# A minibinder for POP5

The target is ribonuclease P/MRP protein subunit POP5, from Euteleosteomorpha.

Target sequence: MLSVYIGRYLLCEINVSDRRDLLKLDDRAVAGSVKAAVARTHGDYGAALCSIRFCVKYLNAHTGIVFLRFHKGFYKLLWSALPFITSIECRGQIIPCFLNCLHVGGEV

Starting minibinder: SSPEELREVIRRLATQAMRILDYAGKIGNEKLEDRAVKFFIELANRVEAGSISPEEAMQLMEQFAAEVFNDDDWPDDDDDDDWLDDDDDD

Predicted structure:
């Protein structure tokens, strides 16, 4: 087995069809969508892990680059939930999107 | 720089930071993880603002990586995955 990432950060890119929609996003909306996806994918176990030390550490409105900080060992649960995010709700608006994980350390 | 070029530079900087993050995670150095992300954020912000060139930002990131991988300053870090009093970037 090649080495597997065991750290506490995940690098992603948020892709939207209209780049001005990125300017509407904030940390809370992104974090909420990630937490919801984890809860839907992994149930109470995932929801509990997301309540501990999870946040959006960096969100760039021009590029869609985001760093997610999470509990050590949560990487695979978080990574596996991200593909199920197809929109982010912010202030009542639904912004269609998808996330690409740019981090390769957790891939085997 | 064009918007596409800026985006590519930010992605390259982030990828370099992830190499440092992977190493820091393997050795259990959580402060180094946080430092690498903070340093990426500083460089990315400066490139976007135009206060440093993309070339300068990449050189600074490479210098940071060289210091990490050649530095014998390994903190005596009795890190525990459940520490509760330090969840802040520095």

All structures and binding outcomes here are computed predictions, and none is measured.

## The binder's helices and the target's Arg8–Tyr9 segment

Trial 1 makes D34Q and F40L in the binder's helix 2. Asp34 bonds with the target's Arg8 and Tyr9, and Phe40 lies against its Tyr58 and Phe67. This binder is predicted to bind more weakly than the start, which remains the working design. Gln34 finds no lasting partner and Leu40 reaches only Phe67, so either lost charge or lost aromatic packing could be responsible.

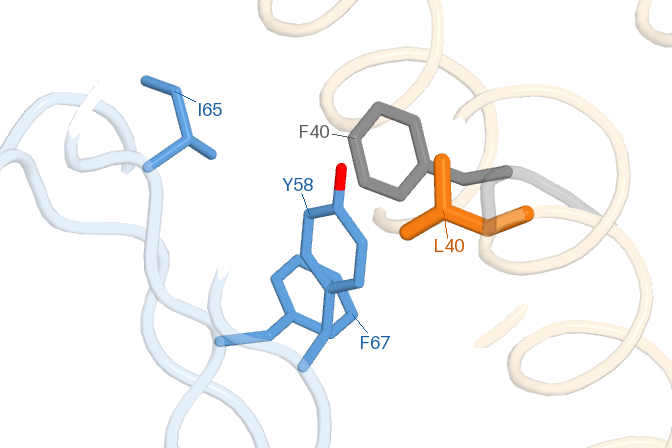
F40L beside the target's Tyr58 and Phe67, with the old side chain gray, the new one orange and target residues blue. Each close-up shows one of several predicted models, with close polar atoms joined by dashes; the text follows the consensus of the predictions, so the two can differ.

Trial 2 makes D22N and G25L in helix 1. Asp22 touches the target's Tyr5, while Gly25 only grazes its Ile6 and Gly7. Predicted binding strength grows greatly, and this becomes the working design. The binder repositions, with Asn22 hydrogen bonding to the backbone of the target's Tyr9 and Leu25 covering Gly7, Arg8 and Tyr9. A backbone bond beside newly buried surface plausibly explains the gain, though the replacements' shares are unknown.

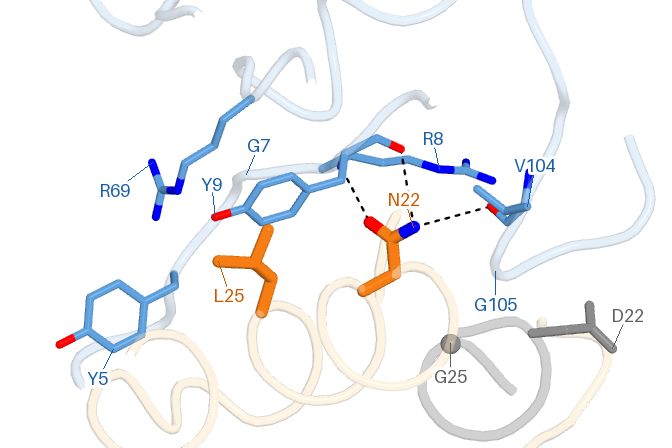
G25L and D22N near the target's Gly7, Arg8 and Tyr9, with the old binder laid onto the new pose.

Trial 3 makes P3S and L25Y in helix 1, where Pro3 meets the target's Arg19 and Leu25 covers Gly7 through Tyr9. The pair seems to hurt predicted binding badly. Ser3 makes little contact, Tyr25 lies over the target's residues 5 to 7, and the displaced binder loses Asn22's backbone bond. The ring may be too bulky for leucine's place.

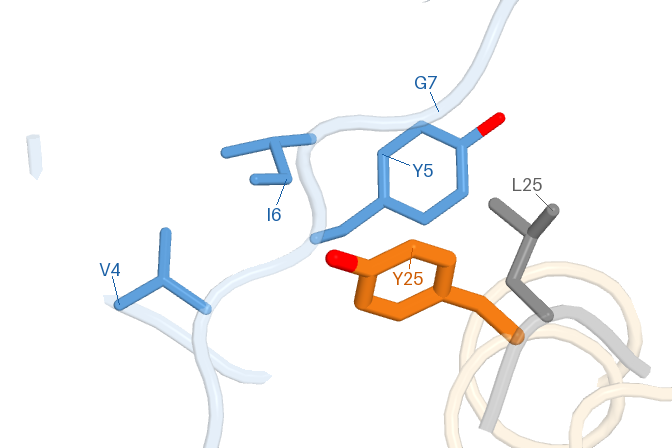
L25Y near the target's Tyr5, Ile6 and Gly7, with the old binder laid onto the new pose.

Trial 4 makes R7Q and N22I. In helix 1, Arg7 forms a salt bridge with the target's Glu13 and hydrogen bonds with Asn15 and the backbones of Ile14 and Thr63. Asn22 holds the target's Tyr9 backbone. This binder is expected to bind far more weakly than the working design. In an altered pose, Gln7 only touches Thr63 and Ile22 meets the target's Val104. Losing polar anchors at both ends of the helix is the likely cost.

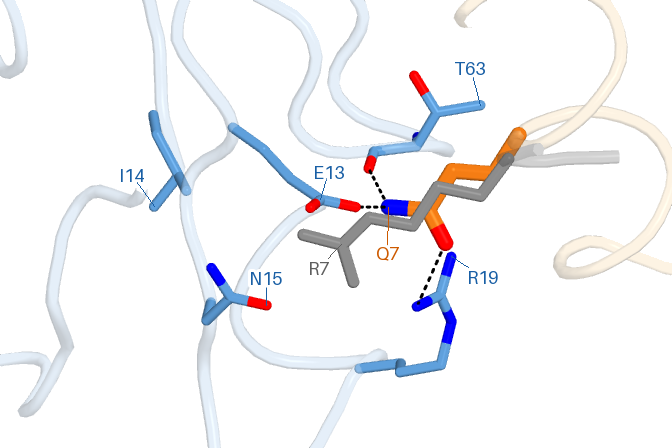
R7Q near the target's Glu13, Asn15 and Thr63.

Trial 5 pairs R7A with L25F, replacing the partners of the target's Glu13 and of its Gly7–Tyr9 stretch. Modelled binding strength shrinks sharply. Ala7 retains only the target's Thr63. Phe25, like tyrosine before it, moves to target residues 5 to 7, and Asn22's backbone bond again disappears as the binder shifts. Either replacement could account for the drop.

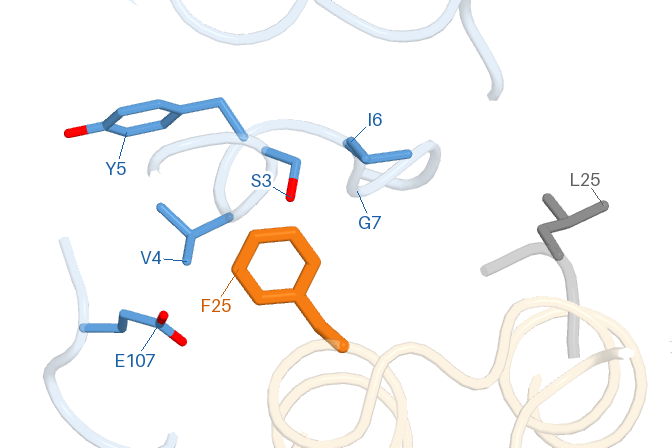
L25F near the target's Tyr5, Ile6 and Gly7, with the old binder laid onto the new pose.

## The middle and end of helix 1

Trial 6 makes A14G and E67Q. Ala14 nestles against the target's Leu11 and Phe67, while the binder's Glu67, in helix 3, has no stable partner. Together they seem very harmful to predicted binding. Gln67 also stays unengaged, and Gly14 scarcely reaches Leu11. Removing the methyl group probably leaves a gap, and glycine can also destabilize a helix.

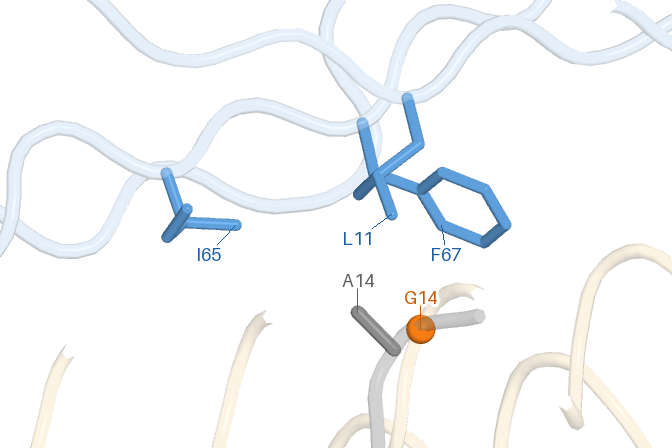
A14G beside the target's Leu11 and Phe67.

Trial 7 makes N22T and E30S. Asn22 bonds to the target's Tyr9 backbone, and Glu30, in helix 2, has no regular contact. This binder is predicted to bind far more weakly than the working design. Ser30 remains free, while Thr22 bonds to the backbone of the target's Gly106 instead. As with isoleucine, the Tyr9 bond is gone, suggesting that this particular partner matters.

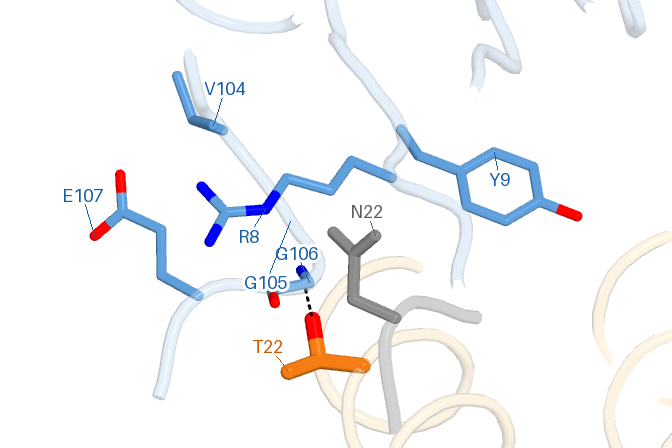
N22T near the target's Tyr9 and Gly106.

Trial 8 makes L21M and E30R. Leu21, in helix 1, rests against the target's Tyr9 and Phe67, and Glu30 is unpaired. Computed binding strength persists at about the same level, and neither replacement is kept. Met21 touches the same rings, while Arg30 sits near the target's Arg69, a possible repulsion with no evident net cost.

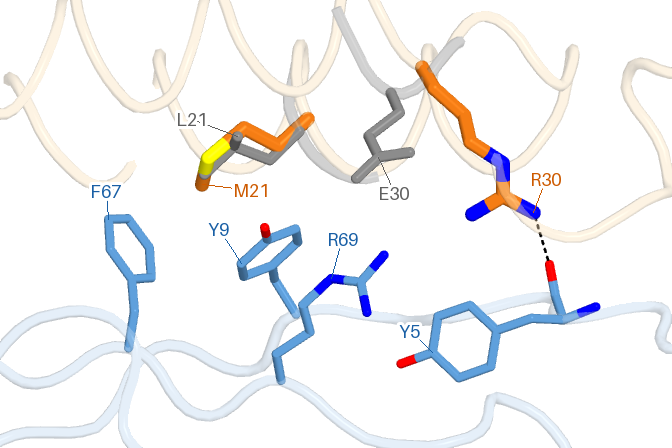
L21M and E30R near the target's Tyr9, Phe67 and Arg69.

Trial 9 makes R11Y and L25V in helix 1. Arg11 forms a salt bridge with the target's Glu13 and touches its Leu102, and Leu25 spans Gly7 through Tyr9. The combination appears to weaken predicted binding greatly. Tyr11 trades the salt bridge for hydrophobic contacts, Val25 misses the target's Arg8, and the binder's Arg7 loses hydrogen bonds. Both the missing charge and valine's shorter reach may contribute.

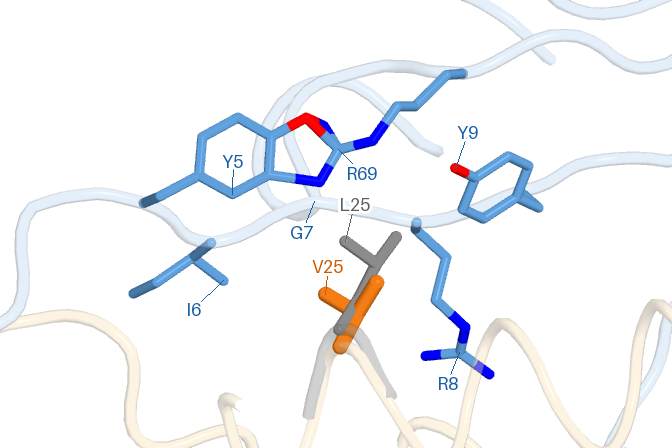
L25V beside the target's Gly7, Arg8 and Tyr9.

Trial 10 makes L21M and K26D. Leu21 contacts the target's Tyr9 and Phe67, while Lys26, also in helix 1, has no settled partner. This binder is predicted to bind more strongly and becomes the working design. Met21 keeps both rings, and Asp26 forms salt bridges with the target's Arg8 and Lys72. Since L21M brought no net gain alongside E30R, the charge reversal beside this positive patch is the likelier cause, although it is not tested alone.

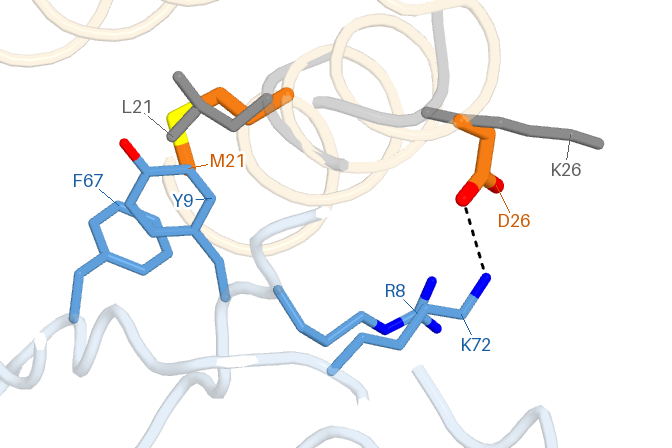
L21M and K26D near the target's Arg8, Tyr9, Phe67 and Lys72.

## Around the target's Asn60–Phe67 stretch

Trial 11 makes I10V and D87F. Ile10, in helix 1, touches the target's Ile65, and Asp87 lies in the binder's tail without a stable contact. Predicted binding strength holds about level, so the working design stays. Val10 reaches the target's Thr63 and Ile65, apparently enough to stand in for isoleucine, and Phe87 remains unengaged.

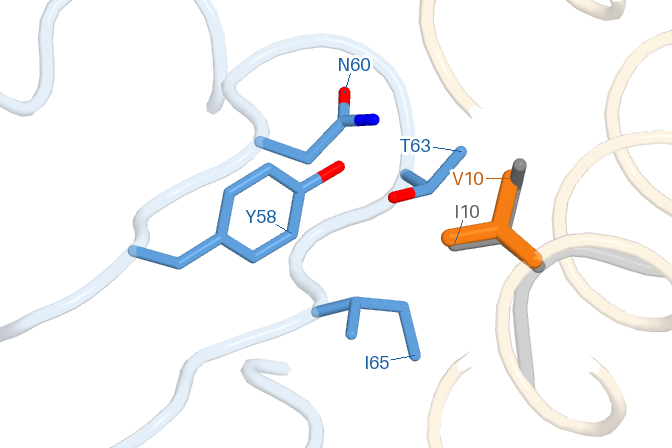
I10V beside the target's Thr63 and Ile65.

Trial 12 makes E4L and E48K. Glu4, in helix 1, brushes the target's Arg19, and Glu48, in helix 2, hydrogen bonds with its Asn60. These seem to hurt modelled binding. Leu4 has no lasting contact, and Lys48 leans on the target's His62 without the Asn60 bond. Losing that bond or the negative charge near Arg19 may explain the decline.

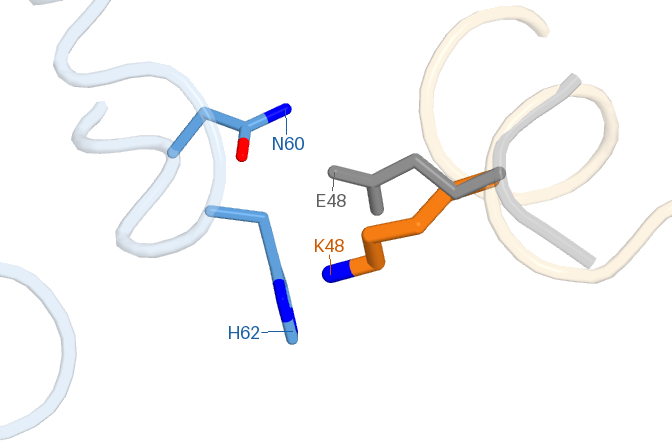
E48K near the target's Asn60 and His62.

Trial 13 makes A14L and M18V. Ala14 sits against the target's Leu11 and Phe67, and Met18, a helical turn away, spreads over Tyr9, Leu10, Leu11, Phe67 and His103. This binder is expected to bind far more weakly than the working design. Leu14 adds the target's Ile65, but Val18 loses Leu10, Leu11 and His103. Leucine may crowd a tight spot while valine underfills a broad one.

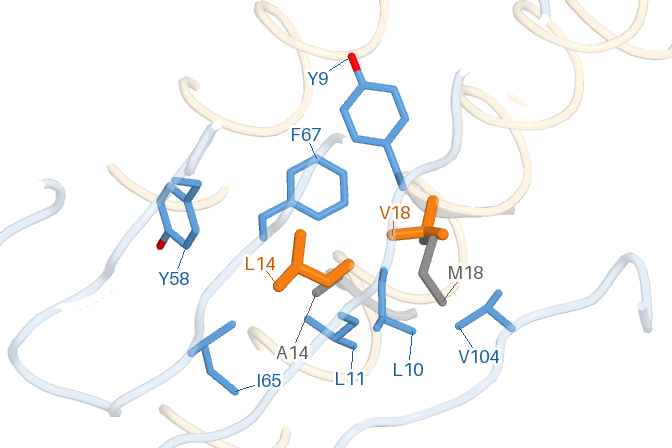
M18V and A14L near the target's Tyr9, Leu11, Ile65 and Phe67.

## Helix 1 and the target's Leu11–Arg19 stretch

Trial 14 makes R7Q and A14F, replacing the arginine bonded around the target's Glu13 and the alanine against its Leu11 and Phe67. Predicted binding strength falls steeply. Gln7 keeps some hydrogen bonding but no salt bridge. Phe14 retains alanine's partners, yet the binder moves and Met18 leaves target residues 9 to 11, suggesting that the ring wedges the helix out of place.

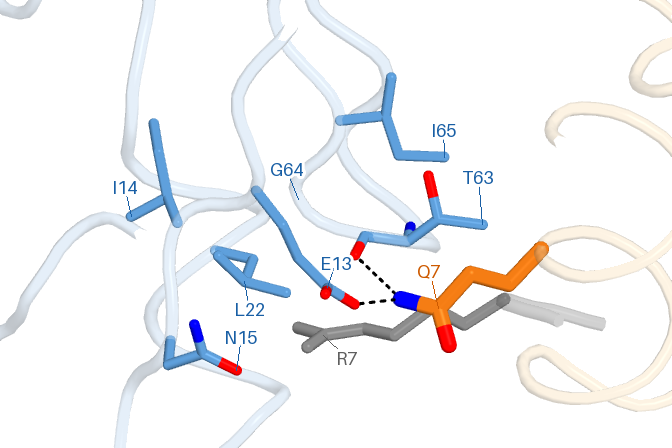
R7Q near the target's Glu13, Asn15 and Thr63.

Trial 15 makes R7S and R11Q, replacing both arginines that pair with the target's Glu13. The change seems to hurt predicted binding. Ser7 still hydrogen bonds to Glu13, and Gln11 touches the target's Ile65 and Leu102. Neutral polar groups apparently cannot fully replace the salt bridges.

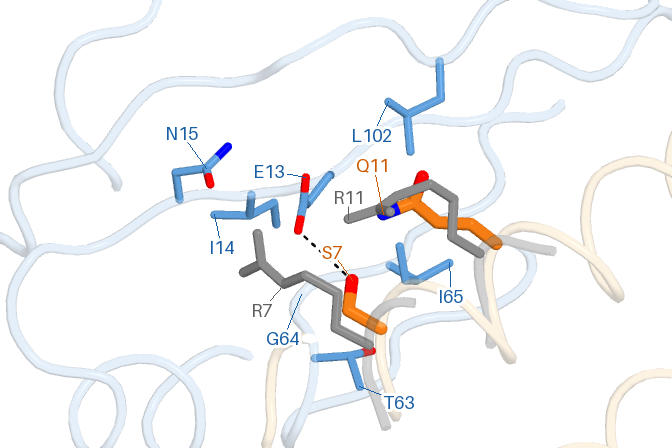
R7S and R11Q near the target's Glu13, Thr63 and Leu102.

Trial 16 makes R7W and F40R. Arg7 holds the polar network around the target's Glu13, and Phe40 meets its Tyr58 and Phe67. This binder is predicted to bind far more weakly than the working design. It settles differently, with Trp7 touching only the target's Thr63 and Arg40 only Phe67. Each new side chain seems chemically mismatched to its site.

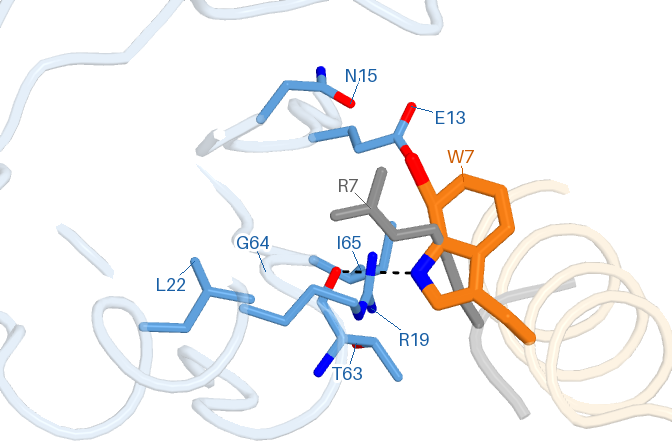
R7W near the target's Glu13, Asn15 and Thr63.

Trial 17 makes R11Y and E48N. Arg11 pairs with the target's Glu13, and Glu48 bonds to its Asn60. Computed binding strength shrinks. Asn48 preserves the Asn60 bond, while Tyr11 again gives up the salt bridge and the binder's Arg7 again loses its bond to the target's Asn15. The repetition points toward the tyrosine, without isolating it.

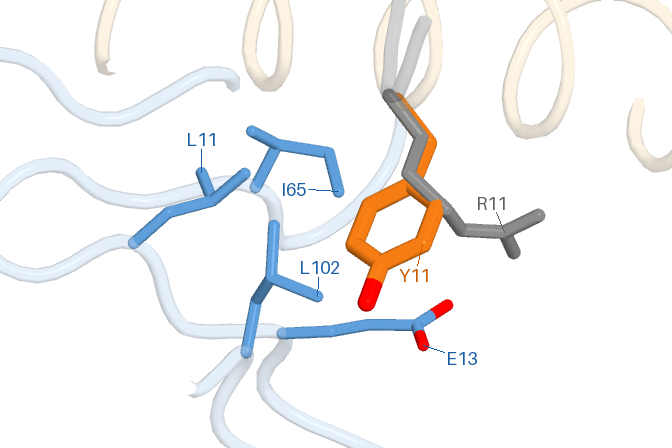
R11Y near the target's Leu11, Glu13 and Ile65.

Trial 18 makes L6M and E30Q. Leu6, in helix 1, touches the target's Thr63, and Glu30 has no regular partner. The pair seems to matter little for predicted binding and is not kept. Met6 only skims Thr63 and Gln30 stays free, suggesting that both positions are peripheral.

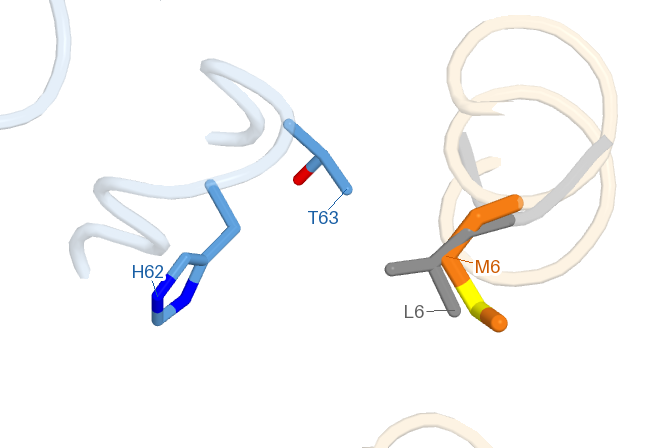
L6M near the target's His62 and Thr63.

Trial 19 makes E4D and M18F. Glu4 grazes the target's Arg19, and Met18 covers the patch around its Leu11 and Phe67. This binder is predicted to bind about as strongly as the working design, which stays. Phe18 covers much the same surface, so a large hydrophobic group seems to suffice. Asp4 gains a salt bridge with Arg19, and the contacts do not explain why no gain follows.

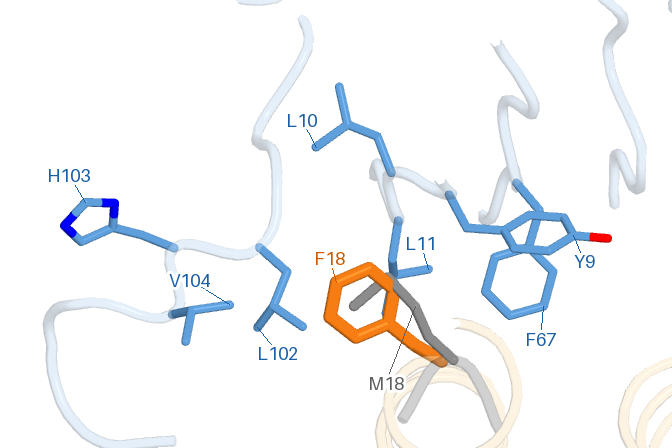
M18F beside the target's Tyr9, Leu11, Phe67 and Val104.

## The whole interface

The best design comes from trial 10 and carries L21M, D22N, G25L and K26D. Its interface is confidently modelled, and it is predicted to bind far more strongly than the start.

Final minibinder: SSPEELREVIRRLATQAMRIMNYALDIGNEKLEDRAVKFFIELANRVEAGSISPEEAMQLMEQFAAEVFNDDDWPDDDDDDDWLDDDDDD

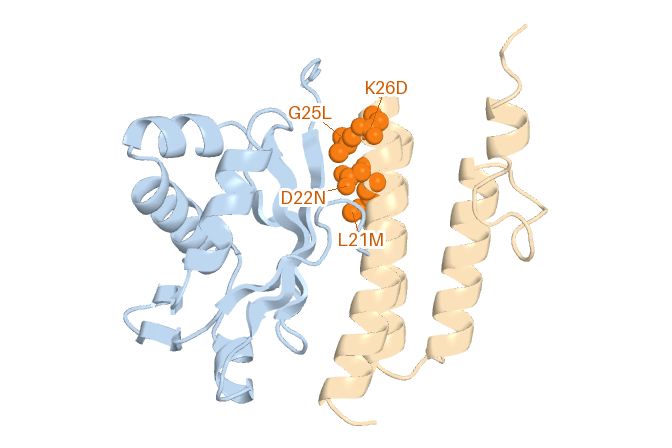
The final complex, with the target pale blue, the binder pale orange and side chains that differ from the start as orange spheres.

Because replacements come in pairs, preferences at single positions are inferences. The predictions favor a helix anchored by polar contacts at both ends. At one end, binder Arg7 and Arg11 meet the target's Glu13. At the other, Asn22 bonds to the target's Tyr9 backbone, Leu25 covers Gly7 through Tyr9, and Asp26 complements Arg8 and Lys72.

Between them, the target's hydrophobic face around Tyr9, Leu11, Ile65 and Phe67 favors isoleucine or valine at binder position 10, alanine at 14, methionine or phenylalanine at 18, and leucine or methionine at 21. In helix 2, the predictions favor keeping Phe40 against the target's Tyr58 and Phe67, and Glu48 by its Asn60. Binder positions 6, 30 and 87 appear tolerant.

The predictions argue against removing either arginine, putting isoleucine or threonine at 22, placing a ring or valine at 25, shortening 18 to valine, or making 14 larger or smaller.